# Residue replacements in a minibinder against a DUF1636 protein

The target is a DUF1636 domain-containing protein from Hyphomicrobiales.

Target sequence: MMPDAPTPYVLQVCRGCQLPAHEGTDRSPTDGERVIALCRRLLDENEFGVAFVIREYPCLGGCNRRCRLSFGGPGMWSWLIGDIDPEKDGPFIVETLRAWLAAENGLIPKPERSKRLVAKALGRVPPL

Starting binder sequence: GSSDNLRAVVQLKKSKKRKNHYWIVVALENAKGQRERFYALYPKKKAKRLYRKIKKRVDEIVAQGGSKDEASYYVSEVFMNN

Folding the sequences together gives this model.
Amino acid sequence: MMPDAPTPYVLQVCRGCQLPAHEGTDRSPTDGERVIALCRRLLDENEFGVAFVIREYPCLGGCNRRCRLSFGGPGMWSWLIGDIDPEKDGPFIVETLRAWLAAENGLIPKPERSKRLVAKALGRVPPL
Amino acid sequence: GSSDNLRAVVQLKKSKKRKNHYWIVVALENAKGQRERFYALYPKKKAKRLYRKIKKRVDEIVAQGGSKDEASYYVSEVFMNN
């Protein structure tokens, strides 16, 4: 058996979401698409030391904490965060990903969680 | 039969900011307008190898009348194991 290649880390984004201020519009690109574009720029502009895959999902509807972003990786706690603003939250995403990668298994210690992370975190799931 | 009418675009694009890195972009859409996209950034050699692997299999799935879900599962599996 050949040694397995490293599993990449994942960023997952709801493609079809619109911020509450834009609800019901035919705005294109959507706010979710803008978050995807933001994630692509952040990965281009920042070295994290791991490979990331961005995967988009359609908007599932009914989401009250738009836009949403999840991140996970091998041996890592996965996190779901909401209320992501594609215009404002680039620095928050970078800061959060760095703290997450610096944590032993992606469980960011409570004193190291930014106020924004505490406010936006919807949940976390232990490593599989 | 399965008439998913899968349309797929598999692209390899050089990163503007990361030296010797390329984006693999996979865009999948069926006749119902259900869409999925994957974006992965890898060093040049790995990116080119994975791009060729993904494009070959996705093109085969399209030619065989396969579904968007079949293509999506394959692409996801490739990325999750590399």

All structures and changes in binding described here come from computation, not measurement.

## Trial 1

The binder's replacements are arginine 18 to glutamine, arginine 35 to alanine and glutamate 36 to phenylalanine. On the target, Arg18 touches Leu43 and Asp44 and pairs with Glu47, Arg35 lies against Arg15, and Glu36 pairs with Arg55. The variant is predicted to lose much of its affinity. No reliable binding arrangement emerges, perhaps because two salt bridges disappear together.

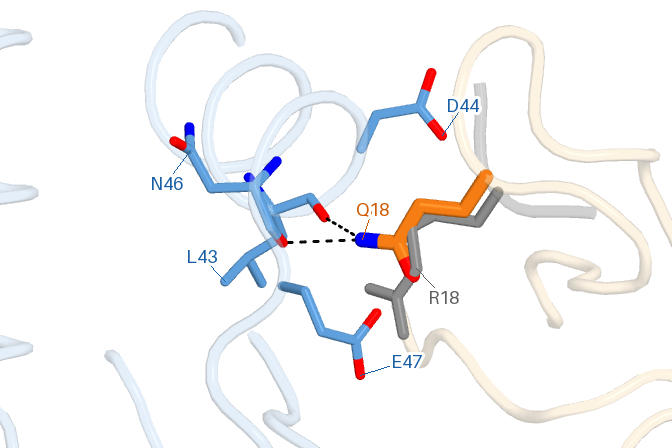
Arginine 18 to glutamine, with the old side chain gray, the new one orange, and target Leu43, Asp44, Asn46 and Glu47 blue. These views use one predicted model apiece and draw its polar contacts as dashes; the text follows the consensus of the predictions, so the two can differ.

## Trial 2

This trial changes alanine 40 to lysine and tyrosine 74 to histidine. Binder Ala40 grazes target Phe52 and Val53, while Tyr74 makes no lasting contact. With these replacements, predicted binding holds about steady, and neither is kept. The binder docks differently, with Lys40 against target Ala51, so the original arrangement may not accommodate lysine.

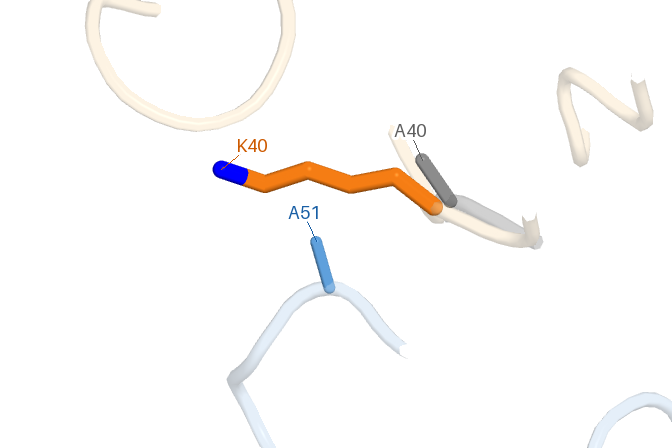
Alanine 40 to lysine near target Ala51, with the old binder superimposed on the new pose.

## Trial 3

The replacements are tryptophan 23 to tyrosine, serine 76 to glutamate and methionine 80 to leucine. Binder Trp23 contacts target Arg40, Leu43 and Ile54 and hydrogen-bonds to Asp44. Ser76 bonds to target Arg55, and Met80 touches target Thr7 and Val10. The variant's modelled hold on the target is far weaker, and its position is uncertain. Losing tryptophan's broad ring is one possible cause.

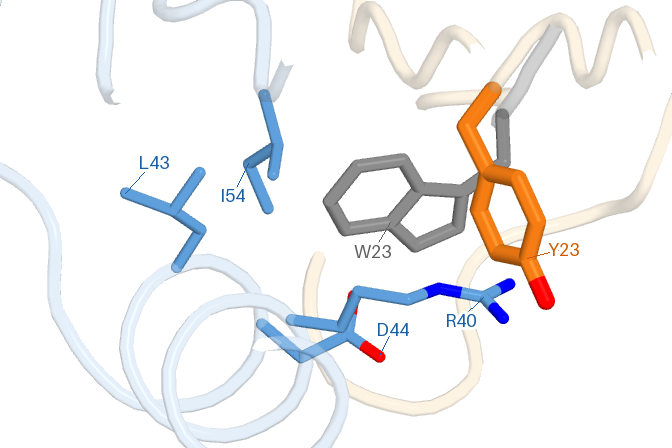
Tryptophan 23 to tyrosine, overlaid on the earlier pose with target Arg40, Leu43, Asp44 and Ile54.

## Trial 4

Here the binder changes arginine 18 to isoleucine, arginine 35 to histidine and phenylalanine 79 to glutamine. The arginines contact the target as in trial 1, and Phe79 rests on target Val53. The variant is expected to lose affinity sharply. In a different pose, Ile18 touches target Glu47, His35 reaches target Arg15 and Glu56, and Gln79 meets target Ala51. These contacts apparently cannot replace a salt bridge and an aromatic contact.

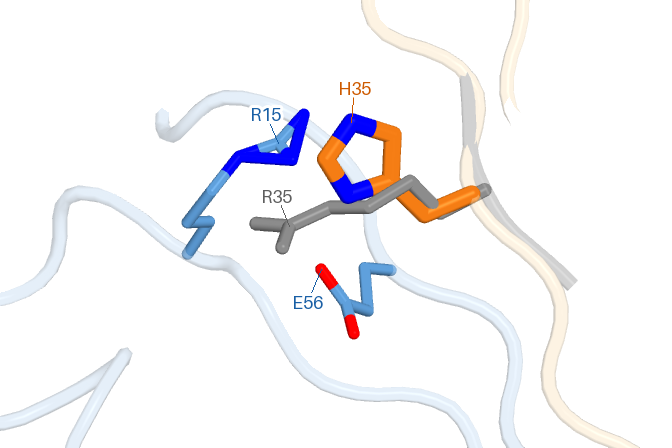
Arginine 35 to histidine near target Arg15 and Glu56, with the old binder superimposed on the new pose.

## Trial 5

This trial changes lysine 13 to serine and asparagine 81 to lysine. Binder Lys13 has no persistent target contact, and Asn81 only brushes target Pro6. With this pair, predicted binding improves, and the variant becomes the best design so far. Neither new residue holds a target contact. Binder Lys17 gains a salt bridge to target Glu45, while Met80 leaves target Val10, so any benefit is probably indirect.

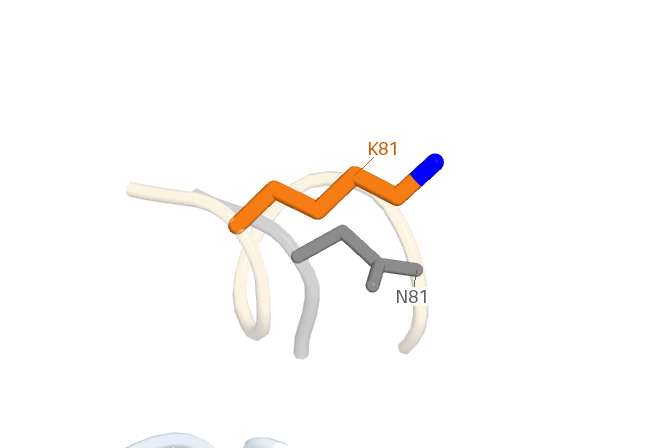
Asparagine 81 to lysine, with no target residue close enough to draw.

## Trial 6

The replacements are arginine 18 to lysine, tryptophan 23 to isoleucine and arginine 37 to glutamate. Binder Arg18 and Trp23 both contact target Leu43 and Asp44, Trp23 also reaches Arg40 and Ile54, and Arg37 pairs backbones with target Glu56. In this variant, the computed hold is much weaker.

The binder shifts. Lys18 pairs with target Glu47, Ile23 keeps only target Asp44, and Glu37 bridges to target Arg40 but sits near Glu56. Binder Ser15 and Lys17 lose their contacts with target Asp44. Reduced packing and repulsion between the glutamates may both contribute.

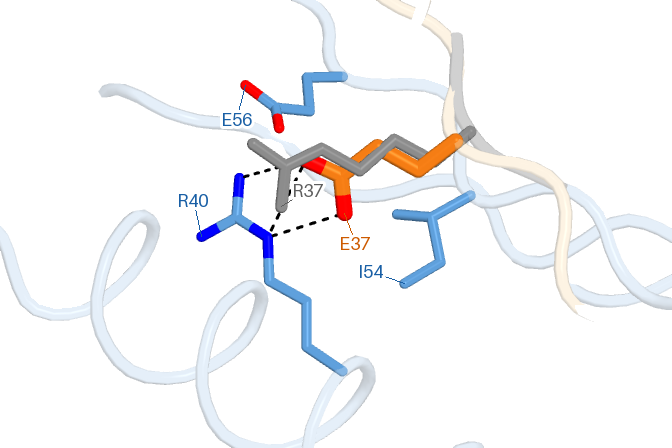
Arginine 37 to glutamate near target Arg40, Ile54 and Glu56, with the old binder superimposed on the new pose.

## Trial 7

This trial changes arginine 18 to asparagine and methionine 80 to valine. Binder Arg18 bonds to the backbone of target Leu43 and touches Asp44, while Met80 lies on target Thr7 and Pro8. The variant is predicted to lose affinity. Asn18 retains only the Asp44 contact, and Val80 makes just a backbone hydrogen bond to Thr7. Both side chains may be too short.

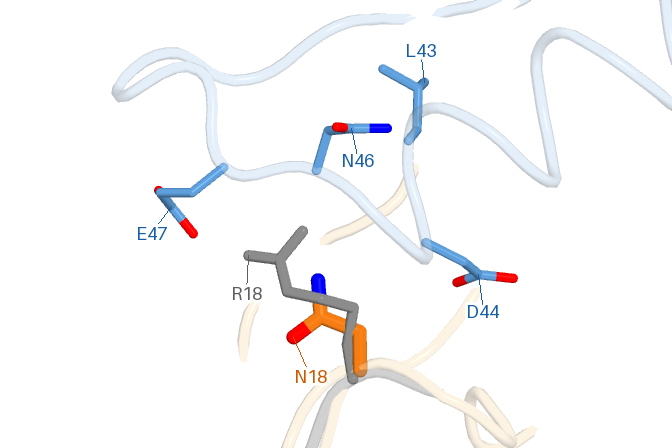
Arginine 18 to asparagine beside target Leu43, Asp44, Asn46 and Glu47.

## Trial 8

The replacements are arginine 7 to lysine, asparagine 20 to aspartate and alanine 40 to arginine. Of these binder residues, only Ala40 approaches the target, lightly touching Phe52 and Val53. With these changes, modelled binding weakens. Arg40 reaches target Pro8 and Val53, but binder Lys17, Leu41 and Tyr42 lose their respective links to target Glu45, Leu43 and Ala51. The bulky arginine may displace its own strand.

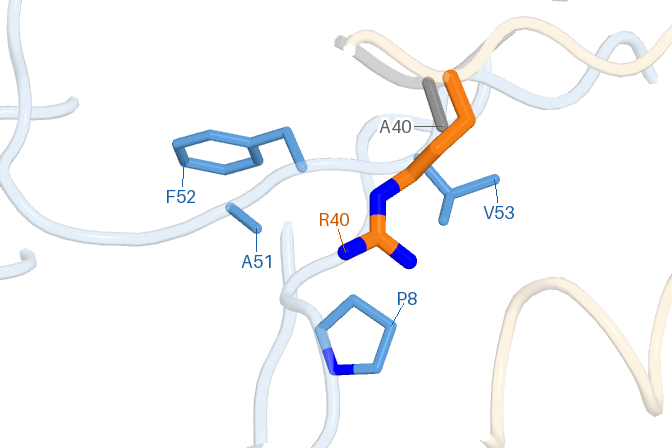
Alanine 40 to arginine among target Pro8, Ala51, Phe52 and Val53.

## Trial 9

Here the changes are asparagine 20 to aspartate, tyrosine 73 to arginine and serine 76 to asparagine. Binder Asn20 and Tyr73 lack stable target contacts, and Ser76 now only skims target Arg55. The variant's predicted hold is essentially unchanged, and it is not adopted. Asn76 hydrogen-bonds to Arg55, but a bond at the surface may gain little over bonding to water.

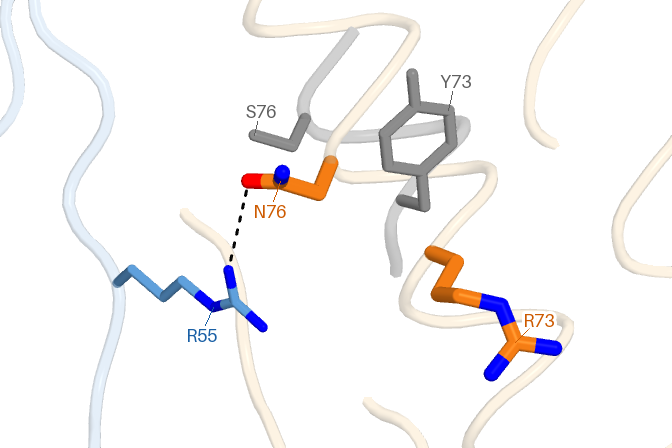
Serine 76 to asparagine and tyrosine 73 to arginine, with target Arg55.

## Trial 10

This trial changes glutamate 36 to leucine, phenylalanine 38 to leucine and tyrosine 39 to tryptophan, all in the binder's third strand. Glu36 and Phe38 engage target Arg55, while Tyr39 contacts target Ile36, Arg40 and Ile54. The variant is expected to lose a great deal of affinity. It has no dependable docked structure, plausibly because Arg55 loses charged and aromatic partners while tryptophan crowds the neighboring site.

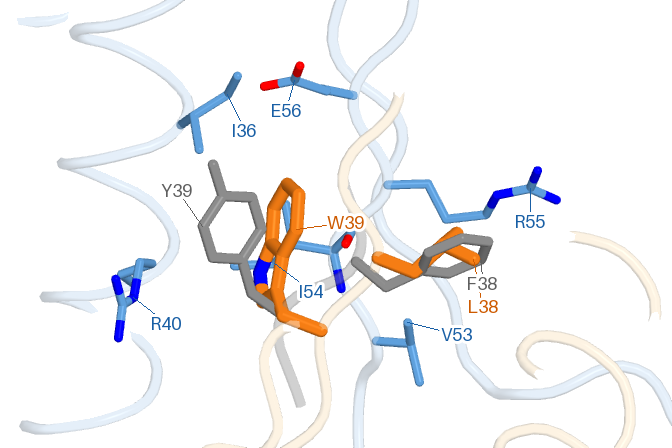
Tyrosine 39 to tryptophan and phenylalanine 38 to leucine, overlaid on the earlier pose with target Ile36, Arg40, Ile54 and Arg55.

## Trial 11

The replacements are lysine 17 to phenylalanine and phenylalanine 79 to arginine. Binder Lys17 touches target Asp44 and pairs with Glu45, and Phe79 covers target Val53. With this pair, computed binding weakens greatly. Phe17 touches both acidic residues but cannot form a salt bridge. Arg79 bonds to the backbone of target Ala51 but places a charge beside nonpolar Val53. Either mismatch could outweigh the polar contacts gained elsewhere.

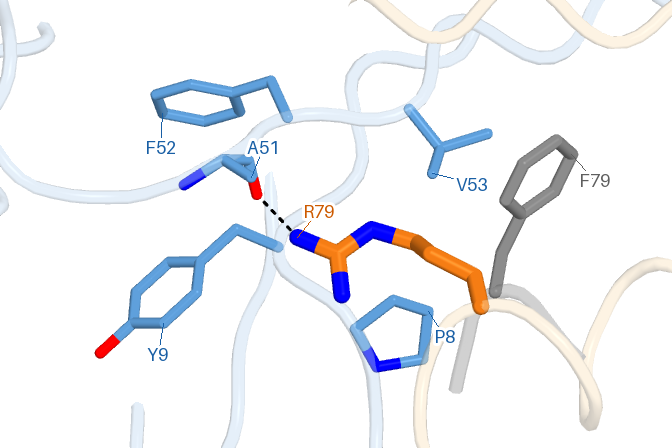
Phenylalanine 79 to arginine near target Pro8, Ala51 and Val53.

## Trial 12

This trial changes alanine 40 to arginine and tyrosine 74 to histidine. Binder Ala40 lies at the edge of target Phe52 and Val53, and Tyr74 has no regular target partner. The variant's predicted hold is far weaker. The binder shifts, and its Arg40 reaches target Gly49 and Ala51. Binder Leu41 and Tyr42 lose their contacts as in trial 8, again suggesting crowding.

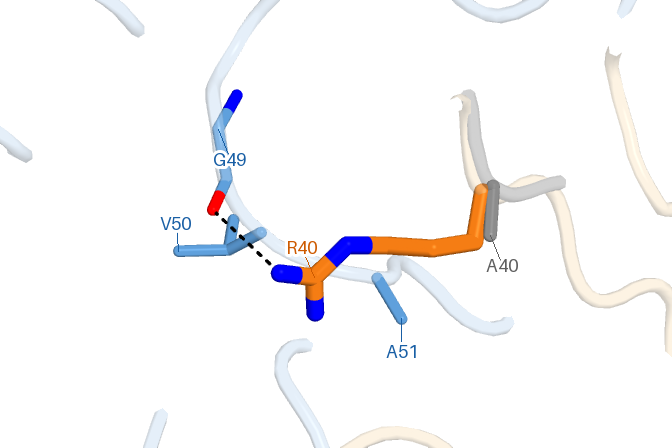
Alanine 40 to arginine near target Gly49, Val50 and Ala51, with the old binder superimposed on the new pose.

## Trial 13

The replacements are arginine 35 to tyrosine and arginine 37 to lysine. Binder Arg35 lies against target Arg15 despite their like charges, and Arg37 pairs backbones with target Glu56. The variant is modelled to lose affinity. Tyr35 touches target Arg15, Glu56 and Pro58, Lys37 preserves the backbone pairing, and binder Leu41 leaves target Leu43. Removing a positive charge near Glu56 may matter, although the contacts give no clear explanation.

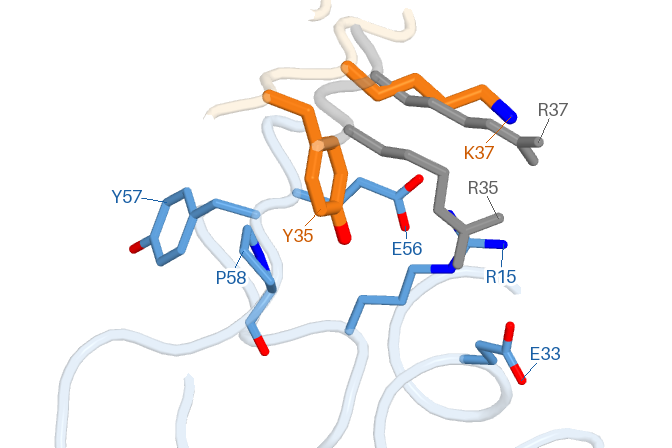
Arginine 35 to tyrosine and arginine 37 to lysine beside target Arg15, Glu33, Glu56 and Pro58.

## Trial 14

Here the changes are arginine 35 to phenylalanine, arginine 37 to glutamine and phenylalanine 38 to alanine. These binder residues contact target Arg15, Glu56 and Arg55, respectively. With all three replaced, predicted binding falls steeply. The binder cannot be placed reliably, perhaps because its strand loses two charges and an aromatic surface at once.

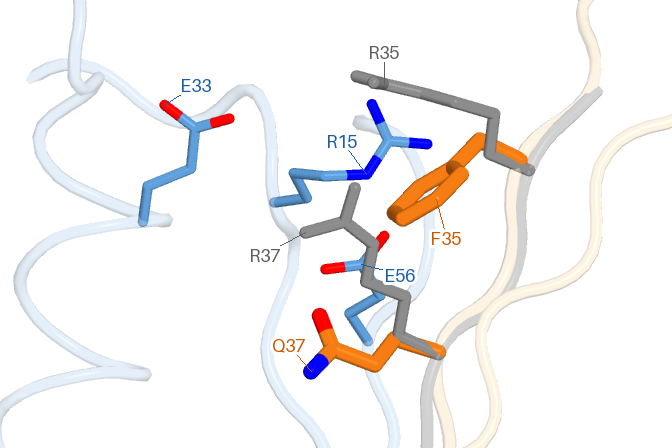
Arginine 35 to phenylalanine and arginine 37 to glutamine, overlaid on the earlier pose with target Arg15, Glu33 and Glu56.

## Trial 15

This trial changes arginine 7 to lysine, glutamine 11 to glutamate and tyrosine 74 to histidine. None of these binder residues maintains a target contact. The variant's modelled hold is stronger, making it the best design so far. The new residues also stay off the target, while binder Ala40 settles against target Val53. The fit may be slightly closer, but no single replacement can be credited.

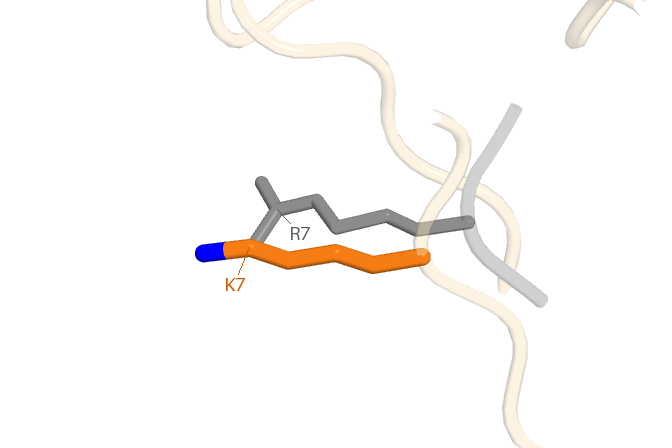
Arginine 7 to lysine, with no target residue within drawing range.

## Trial 16

The replacements are alanine 40 to arginine and arginine 52 to lysine. Binder Ala40 now rests on target Val53, while Arg52 makes no lasting target contact. The variant is predicted to lose much of its affinity. Arg40 still touches Val53, but binder Leu41 and Tyr42 lose their partners, and Ser72 loses its bond to target Arg55. Arginine probably disturbs the close fit.

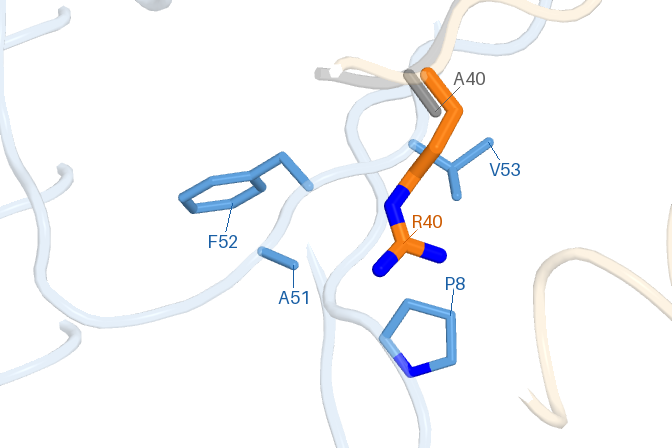
Alanine 40 to arginine beside target Pro8, Ala51, Phe52 and Val53.

## Trial 17

This trial changes asparagine 20 to aspartate, alanine 40 to arginine and alanine 63 to lysine. Of these binder residues, only Ala40 contacts the target, at Val53. With these replacements, expected binding weakens sharply. Arg40 stays on Val53, and the same contacts disappear as in trial 16. This repetition with different accompanying changes implicates the arginine.

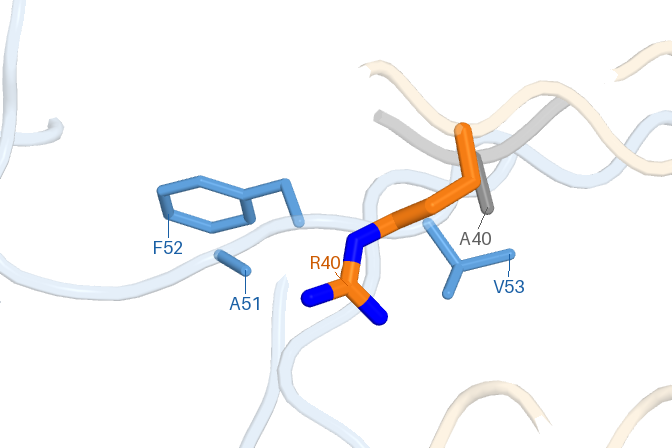
Alanine 40 to arginine next to target Ala51, Phe52 and Val53.

## Trial 18

The replacements are tryptophan 23 to phenylalanine and tyrosine 42 to tryptophan. Binder Trp23 contacts target Arg40 and Leu43 and hydrogen-bonds to Asp44, while Tyr42 touches target Ala51. The variant's computed hold is much weaker. Phe23 only touches Asp44, and Trp42 finds no stable partner. Phenylalanine lacks tryptophan's breadth and hydrogen-bond donor, which may explain part of the loss.

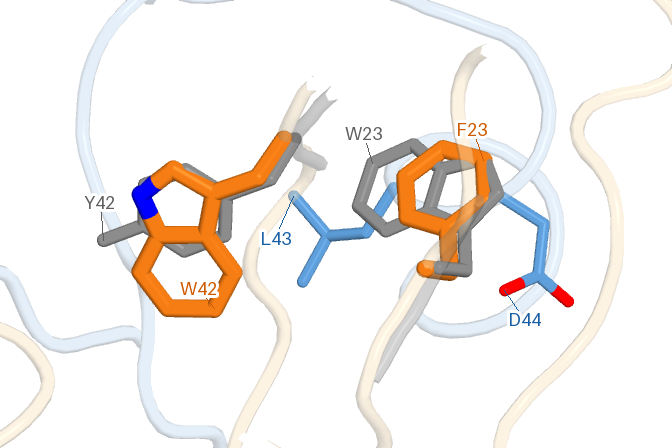
Tryptophan 23 to phenylalanine and tyrosine 42 to tryptophan near target Leu43 and Asp44, with the old binder superimposed on the new pose.

## What the predictions favor

The best design overall comes from trial 15 and is predicted to bind far better than the start. It carries lysine 13 to serine and asparagine 81 to lysine from trial 5, plus arginine 7 to lysine, glutamine 11 to glutamate and tyrosine 74 to histidine. None of these residues steadily contacts the target.

Final binder sequence: GSSDNLKAVVELSKSKKRKNHYWIVVALENAKGQRERFYALYPKKKAKRLYRKIKKRVDEIVAQGGSKDEASYHVSEVFMKN

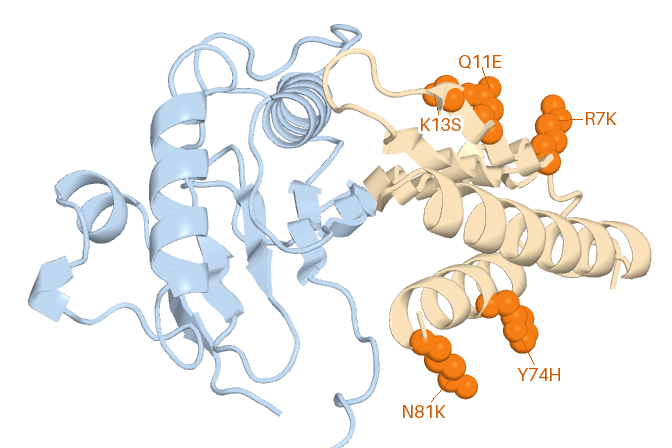
The final complex, with the target pale blue, the binder pale orange and side chains that differ from the start as orange spheres.

Because every trial combines replacements, individual preferences are inferences. The predictions favor a binder strand whose backbone pairs with target Ile54 and Glu56 through Tyr39 and Arg37. Along it, binder Glu36 and Phe38 give target Arg55 an acidic partner and an aromatic surface, and Arg35 forms salt bridges with target Glu33 and Glu56. Target Val53 suits nonpolar partners, namely the binder's small Ala40 and aromatic Phe79. Binder Leu41, Tyr42 and Met80 add packing against target Leu43, Ala51 and Pro8.

The target's acidic stretch around Asp44 and Glu45 favors hydrogen-bond donors and long, positive side chains, supplied by binder Ser15, Lys17 and Arg18. Beside them, binder Trp23 offers both a broad ring and a donor.

The predictions argue against arginine at binder position 40, smaller side chains at 18 or 23, polar ones at 79, and stripping charges from 17 and 35 to 37. They favor preserving these contacts and varying residues outside the interface.